The target is a DUF192 domain-containing protein from Candidatus Komeilibacteria.

Target sequence: MLLLAVLVTACRQAPATITSVTVGLQTVRVTEARTLEEQAKGLAGVSELSWNQGMIFPFPDKSKRTFWMKGMKIPIDIIWIADDTVVGIERSAKVPSELVPDIALPRYTSPEPVNYVLEVRAGFADQFGILIGDAVSVR

Starting binder: GYDNEPAFEEALAGLSAEELRKLAEGLAKKVKKAVEAGEVTEEEREEVTAIMQEILKAWLKKSPEDEEKIRKIGREFREILQ

Co-folded model of the target and the binder:
């Protein structure tokens, strides 16, 4: 009884890997960044994204979150998500100049507490008419 | 990616005068090399100018006795960007 209950509880608590995010009517296949190392790296070094590719950053709580473009090779849109709702959009965050030291890199901060951040191709929000208030489904 | 570090001005305030000097000199050296290679856009010129101004301001606040050295680096940096 006790051993079986422990096994069932452990299985139920295992988090499902996120593989897609639907924002408004647009579905994006995502790589999930969960560890601090994965989240710090983000899409650094990536040379291209299609319209249906991105990275989802889940967090255990809602908090103001700050992102940067360290190591990025392409511009991106950063979409700030609280639960199931778009709460902010950073459009076309730029590839930083190689001349800018890390300490001086621009920071992009969510306009309110968020528990998901979605990084997608620059122009995504304009291309697909994504607006603050749009529904988000994370699968 | 996710950044859990202090903002630029707060980070500079935590540096010693020697660290600020090295940061200013390092930036000037890197920019000089890029200008000599013809690899600096007007947007980049504006950006690195603003960054240098913040570094030198933080250094002057930390070590006012370095004012003449700070002003010399500022003048040399402006000359690099001409």
């Amino acid at each position: 009884m006790l051993l079986l209950a422990v096994l069932v509880t452990a299985c139920r608590q295992a988090p499902a890997t996120i593989t897609s995010v639907t924002v408004g009517l647009q579905t994006v296949r995502v790589t999930e960044a969960r560890t601090l190392e994965e989240q710090a790296k983000g899409l650094a070094g990536v040379s291209e994204l299609s319209w249906n590719q991105g990275m989802i950053f889940p967090f255990p709580d809602k908090s103001k979150r700050t992102f940067w473009m360290k190591g990025m090779k392409i511009p991106i849109d950063i979409i700030w998500i609280a639960d199931d709702t778009v709460v902010g959009i950073e459009r076309s965050a730029k590839v930083p100049s190689e001349l800018v030291p890390d300490i001086a890199l621009p920071r992009y901060t969510s306009p309110e507490p968020v528990n998901y951040v979605l990084e997608v191709r620059a122009g995504f929000a304009d291309q697909f008419g994504i607006l603050i208030g749009d529904a988000v489904s994370v699968r | 990616g996710y950044d859990n570090e202090p903002a630029f001005e707060e980070a500079l305030a935590g540096l010693s005068a020697e660290e600020l000097r090295k940061l200013a000199e390092g930036l000037a050296k890197k920019v000089k090399k890029a200008v000599e290679a013809g690899e600096v856009t007007e947007e980049e010129r504006e950006e690195v100018t603003a960054i240098m101004q913040e570094i030198l301001k933080a250094w002057l606040k930390k070590s006012p006795e370095d004012e003449e050295k700070i002003r010399k680096i500022g003048r040399e940096f402006r000359e690099i960007l001409q």

All structures and changes in binding described here are computed predictions, not laboratory measurements.

The first candidate is A34S+E43L. In the starting binder, the initial baseline, A34 rests against target L99 and E43 forms a salt bridge with target K94. After these mutations, the binder is predicted to show about the same affinity, so the baseline stands. S34 only grazes L99 and L43 makes no lasting contact, which suggests the salt bridge contributes little.

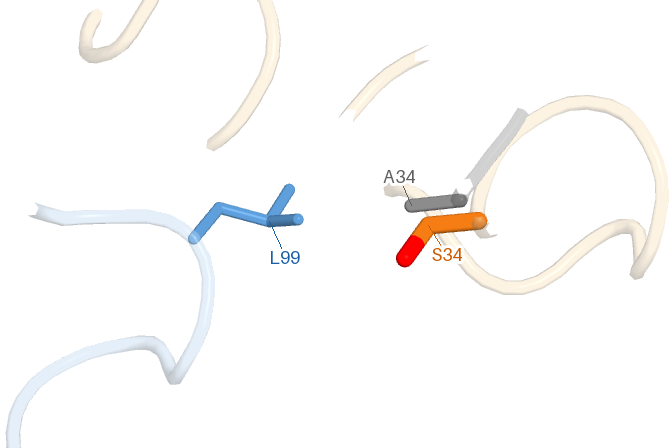
A34S beside target L99, with the old side chain in gray, the new one in orange and the target in blue. Here and below, any dashes link polar atoms that lie close in one sampled model; the text goes by what most predictions agree on, which may be fewer bonds.

G1S+E44L alters the binder's N-terminus and third helix. G1 hydrogen-bonds through its backbone to target W68 and E119, while E44 hydrogen-bonds to target S97 and lies against L99. The pair makes predicted binding weaker. S1 adds hydrogen bonds to target A40 and W68, but leucine cannot bond to S97, and the binder's K30 and V40 lose their packing on L99. Those losses may outweigh the gains.

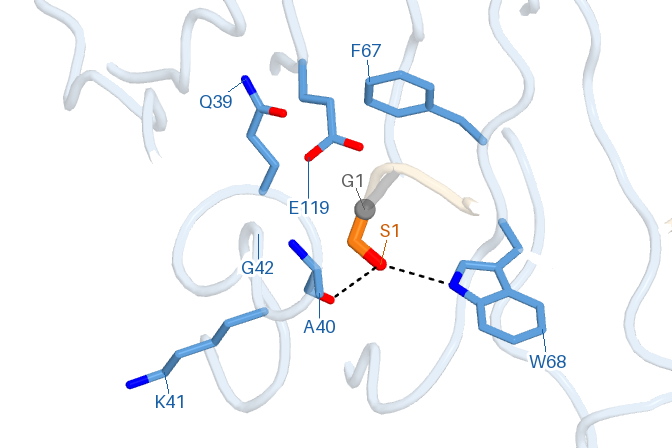
G1S among target residues including A40, W68 and E119.

V31F+A34I enlarges two residues of the second helix, where V31 only brushes target L99 and A34 sits against it. This candidate strongly disfavors binding in the prediction. Both new side chains meet L99, and I34 also reaches target E98, but the binder's E44 comes away from L99. The extra bulk probably crowds the space that receives this leucine.

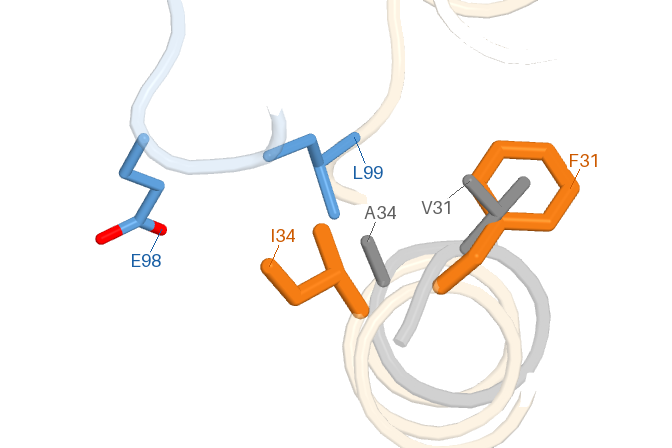
V31F+A34I next to target E98 and L99.

K72E reverses a charge on the binder's fourth helix, at a position with no persistent target contact. Its predicted effect on binding is neutral. The glutamate also stays clear of the target, which likely explains why the charge hardly matters.

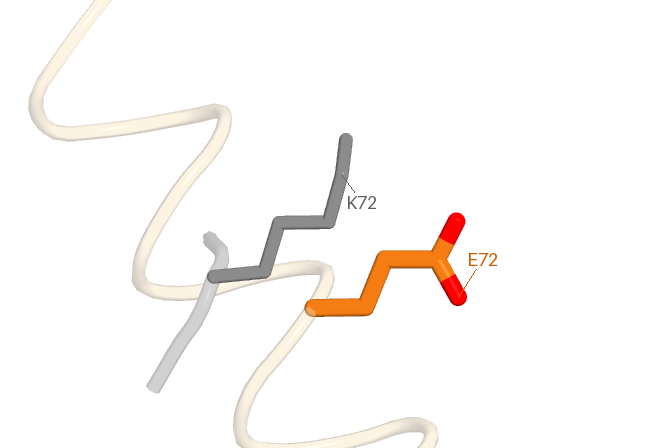
K72E, with no target residue near enough to be drawn.

E47D+I51F changes the third helix, where E47 leans on target V100 and I51 covers target V100, P101 and A104. The binder is expected to show a large loss in affinity. The shorter D47 no longer holds a contact, and F51 keeps V100 and A104 but misses P101. Lost reach or a poorly fitting ring could be responsible.

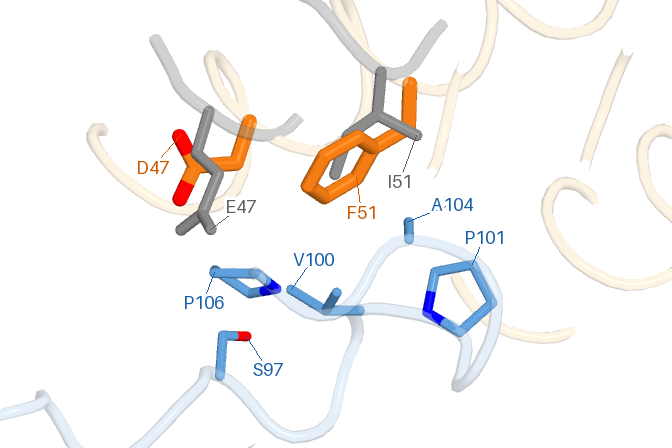
E47D+I51F near target V100, P101 and A104.

G1D adds an acidic side chain to the residue whose backbone bonds to target W68 and E119. It makes modelled binding weaker. Both bonds survive and D1 touches target K41, but its carboxylate sits close to that of E119. Repulsion is a plausible cause, although the decline with G1S+E44L leaves open that this spot simply suits glycine.

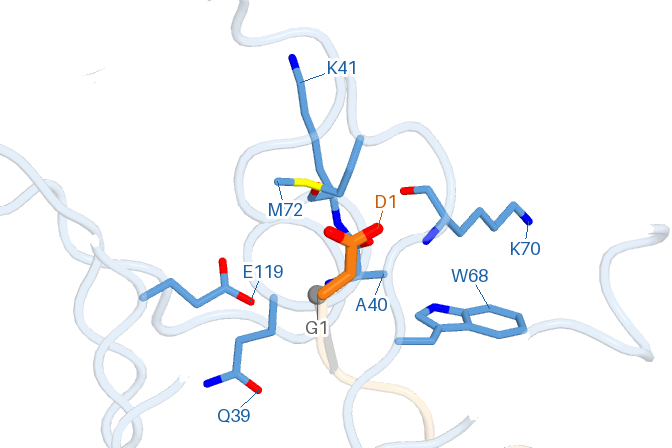
G1D with target residues including K41, W68 and E119.

V40Y replaces a binder loop residue that touches target L99. Its computed influence on binding is neutral, and the baseline is unchanged. Tyrosine keeps the same contact, so the loop seems to have room for a ring but little to gain from one.

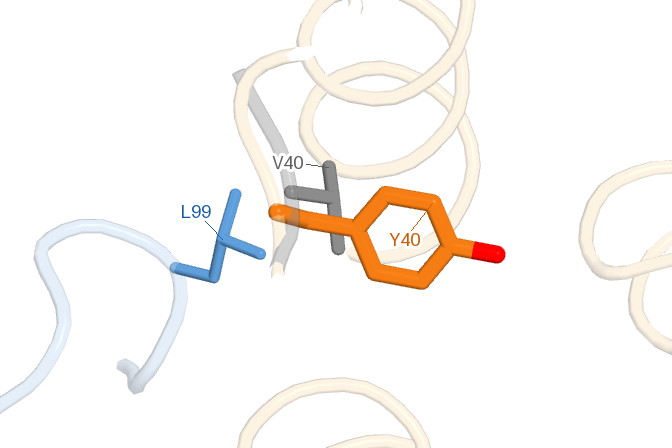
V40Y alongside target L99.

In Y2L+A11G, the outgoing Y2 lies against target L36, Q39, F59, R65 and F67 and shares a backbone hydrogen bond with Q39, while A11 touches target I103. The predicted effect on binding is positive, and this candidate becomes the baseline. L2 retains Q39, F59, F67 and the backbone bond, while G11 hardly reaches I103. Leucine may fit more comfortably against the two phenylalanines, or glycine may relax its loop, but neither mutation is tested alone. The binder's P6 also gains a backbone bond to target R107, though that appears in weaker candidates too.

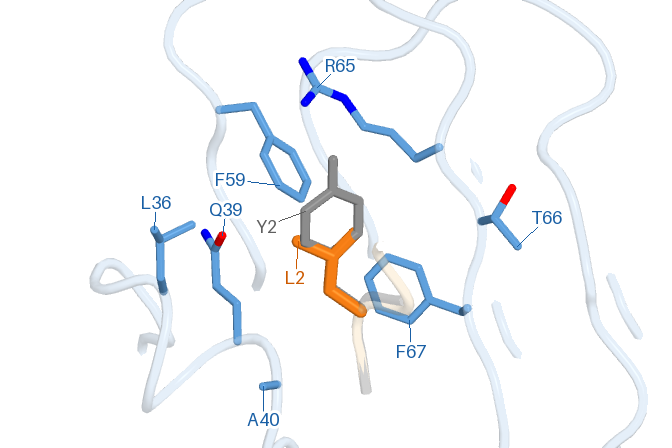
Y2L among target residues including L36, Q39, F59, R65 and F67.

With Y2L+A11G carried forward, E44T+E47M replaces the glutamate that bonds to target S97 and the one that leans on target V100. The binder is predicted to lose affinity relative to the baseline. M47 preserves the V100 contact, but T44 scarcely reaches S97 or L99, and the binder's V40 leaves L99. Threonine is probably too short to supply the hydrogen bond.

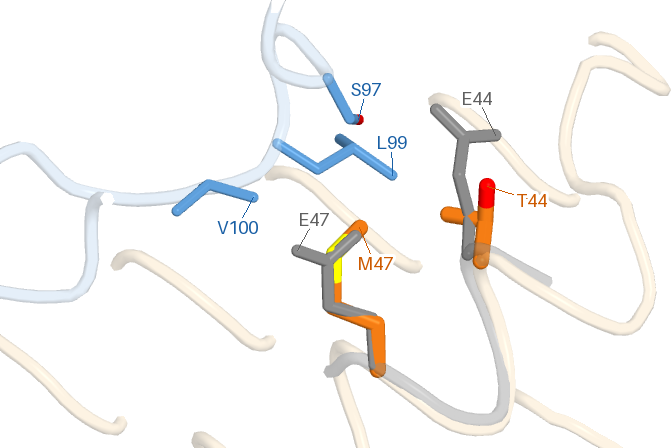
E44T+E47M facing target S97, L99 and V100.

L2A+E44M trims the leucine that meets target Q39, F59 and F67 and replaces the partner of target S97. It makes predicted binding much weaker. A2 cannot reach F59, and M44 touches S97 and L99 without a hydrogen bond. The binder's D3 also loses packing on target F67 and R107. Weakening two separate parts of the interface may account for the size of the drop.

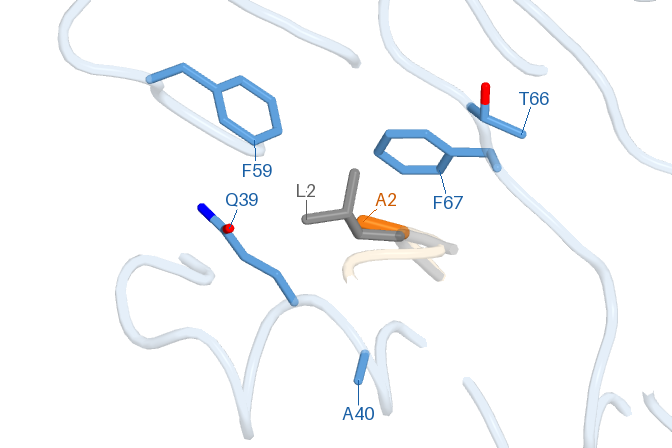
L2A near target Q39, F59 and F67.

F8M removes a ring in the binder's first helix that rests on target I103 and A104. The mutation disfavors binding in the model. M8 leaves that patch and only skims target R107, while the binder's L12 and L15 move against A104 and I103. The rigid ring seems to seat this region better than a flexible chain does.

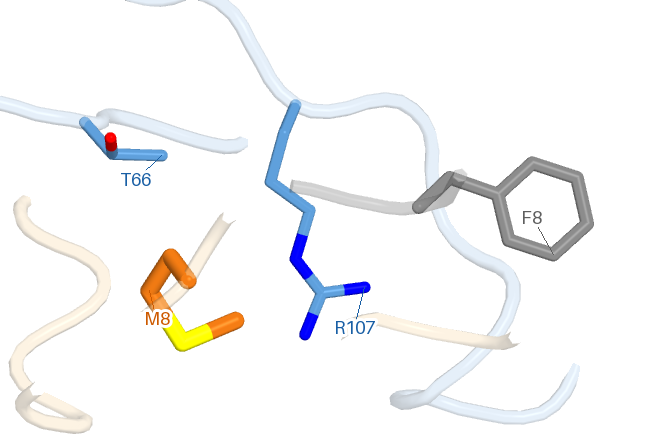
F8M with target T66 and R107, the old binder laid onto the new pose.

E44W+E47W puts tryptophans in place of the glutamates that contact target S97, L99 and V100. The computed effect on binding is strongly negative. No reliable bound arrangement emerges, so the new contacts are unknown. Two large rings may be more than this face can accommodate.

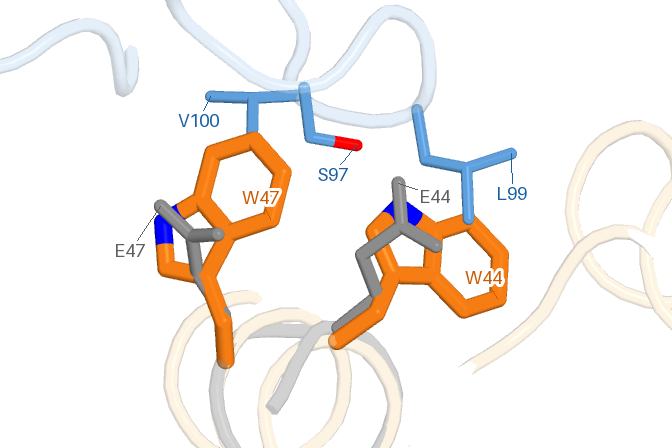
E44W+E47W near target S97, L99 and V100, the variant laid onto the earlier design's pose.

F8I+A34T brings branched side chains to the positions where F8 meets target I103 and A104 and A34 meets target L99. A large loss in affinity is predicted. I8 touches target W68 and I103 and bonds to R107 through its backbone, while T34 stays on L99. Neighboring contacts shift as they do with F8M, again suggesting that the ring matters, though threonine may add crowding.

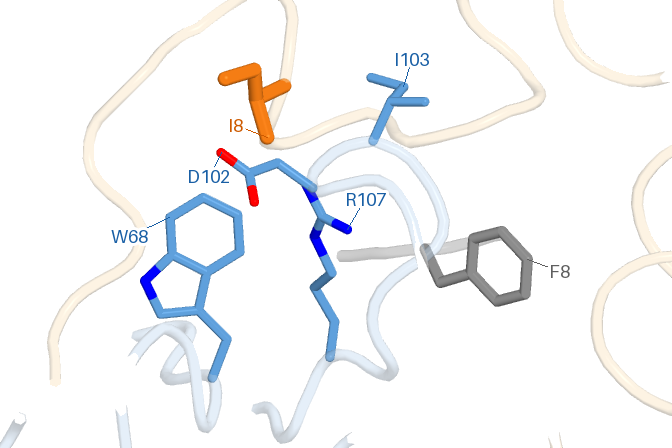
F8I with target W68, D102, I103 and R107, the old binder laid onto the new pose.

E44N swaps the glutamate that bonds to target S97 and touches L99 for a shorter, neutral amide. It makes expected binding much weaker. N44 falls almost out of contact with both, and a new bond from the binder's E47 to the S97 backbone does not compensate. This single mutation shows that position 44 matters in the model. Since longer nonpolar replacements also occur only in weaker candidates, it probably needs both reach and a hydrogen-bond acceptor.

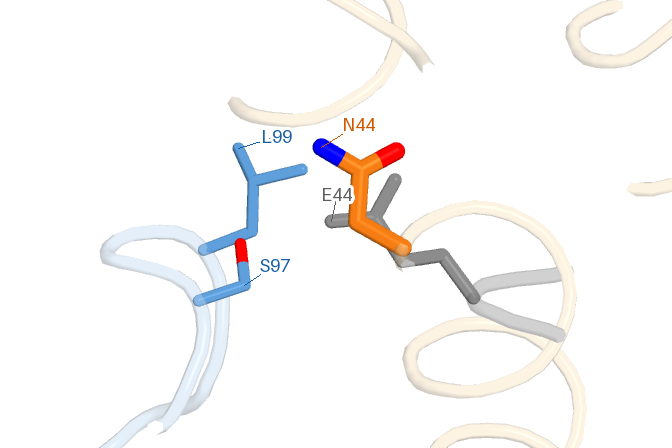
E44N opposite target S97 and L99.

L23F enlarges a second-helix residue that sits against target P101 and I103. It is predicted to disfavor binding. F23 touches the same two residues, so the contacts do not explain the decline.

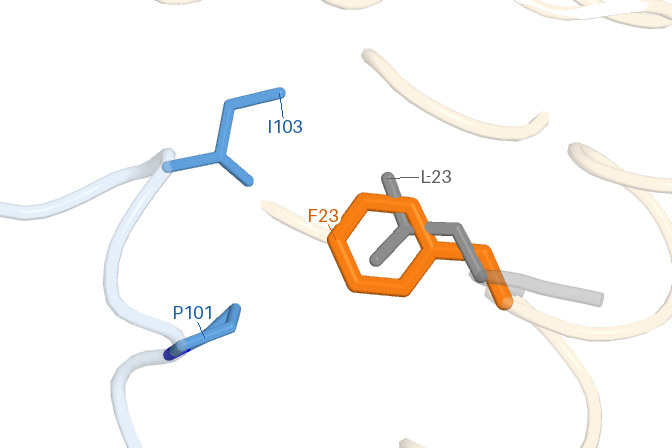
L23F against target P101 and I103.

In D3E+I51L, the original D3 shares a backbone bond with target T66, lies against T66, F67 and W68, and forms a salt bridge with R107. I51 covers target V100, P101 and A104. The modelled effect on binding is neutral, so neither mutation is kept. E3 retains the backbone bond and salt bridge but leaves F67, and L51 keeps P101 and A104. These conservative swaps apparently preserve enough of each site's chemistry.

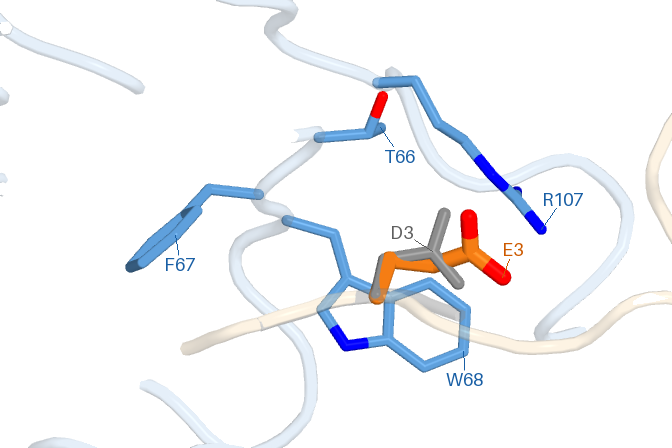
D3E with target T66, F67, W68 and R107.

L2F+E44F places aromatic rings where L2 meets target Q39, F59 and F67 and where E44 bonds to target S97. The binder is expected to lose a great deal of affinity, and the model cannot place it on the target with confidence. Tyrosine is accommodated at position 2 in the starting binder, so the loss of E44 is the likelier cause.

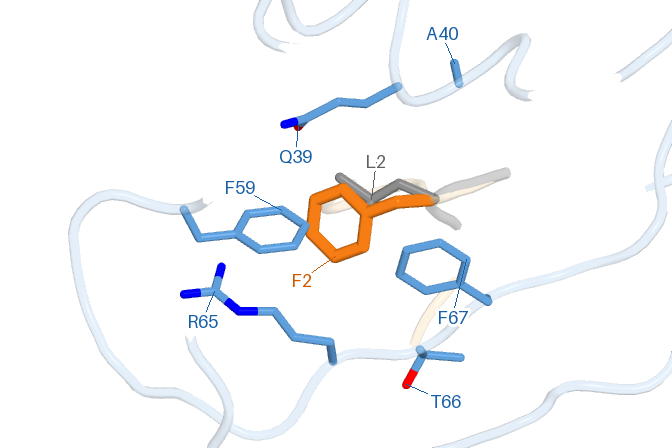
L2F among target residues including Q39, F59 and F67.

D3V replaces the aspartate that runs along target T66, F67 and W68 and pairs with R107. It makes predicted binding stronger, and joins Y2L+A11G in the baseline. V3 gives up the salt bridge but keeps the backbone bond to T66 and touches all three of T66, F67 and W68. The binder's N4 gains a bond to the backbone of target L36, and its F8 trades target A104 for W68 and D102. Valine favors an extended backbone and offers a nonpolar surface to the aromatic residues, which may be worth more than the charge pair.

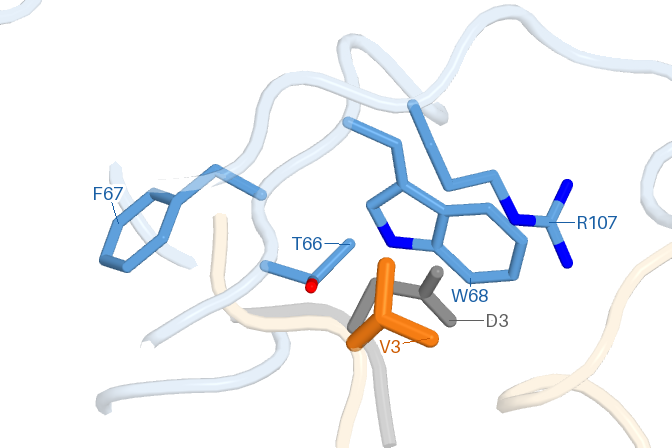
D3V with target T66, F67, W68 and R107.

K30Y+A34G changes two binder residues that flank target L99, of which K30 also bonds to the backbone of target E98. The pair strongly disfavors binding in the prediction. Y30 stays on L99 but loses the bond, G34 makes no lasting contact, and the contacts just gained by the binder's N4 and F8 recede, although N4 still touches L36. A looser grip around L99 is a likely cause, and glycine may also destabilize the helix.

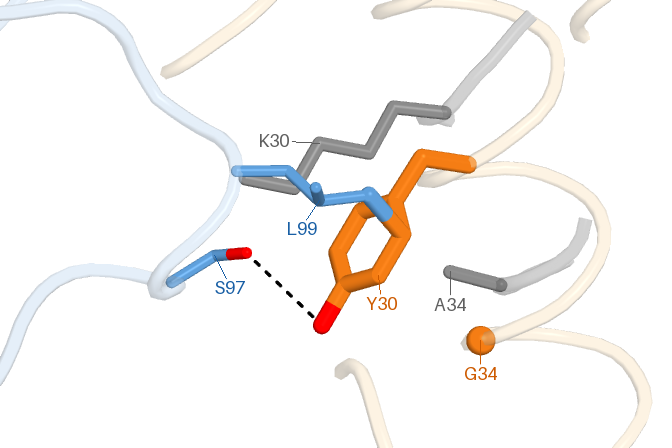
K30Y+A34G near target S97 and L99, the old binder laid onto the new pose.

The best design overall carries Y2L+D3V+A11G. It is predicted to bind more strongly than the starting binder, with a confidently modelled interface.

Final binder: GLVNEPAFEEGLAGLSAEELRKLAEGLAKKVKKAVEAGEVTEEEREEVTAIMQEILKAWLKKSPEDEEKIRKIGREFREILQ

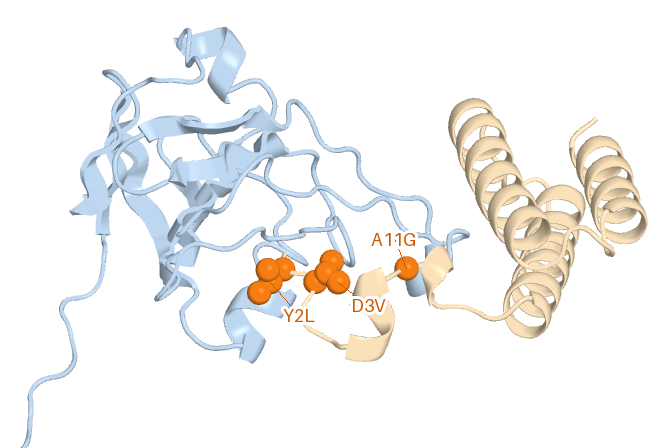
The final complex, with the target in pale blue, the binder in pale orange and the side chains that differ from the start as orange spheres.

The predictions favor a binder that holds two regions of this target. At the first, the binder's N-terminus makes backbone hydrogen bonds to target Q39, T66, W68 and E119. The preferred residues are glycine at position 1, where an acid near E119 is best avoided, leucine at 2 against target F59 and F67, and valine at 3 against target F67 and W68. Salt bridges to target R107 and K94 appear dispensable.

The second region is the target's stretch from S97 to A104. Here the predictions favor keeping the binder's E44 for its hydrogen bond to S97, F8 against I103 and nearby W68, and aliphatic side chains at 23 and 51 against the surface formed by V100, P101 and I103. Target L99 is cradled by the binder's K30, A34, V40 and V48, and position 34 seems best kept to alanine or serine, although it is only ever changed alongside another residue. Added bulk is tolerated at loop position 40, but every candidate that introduces an aromatic ring on the second or third helix is predicted to bind more weakly, as is every candidate that replaces E44 or F8.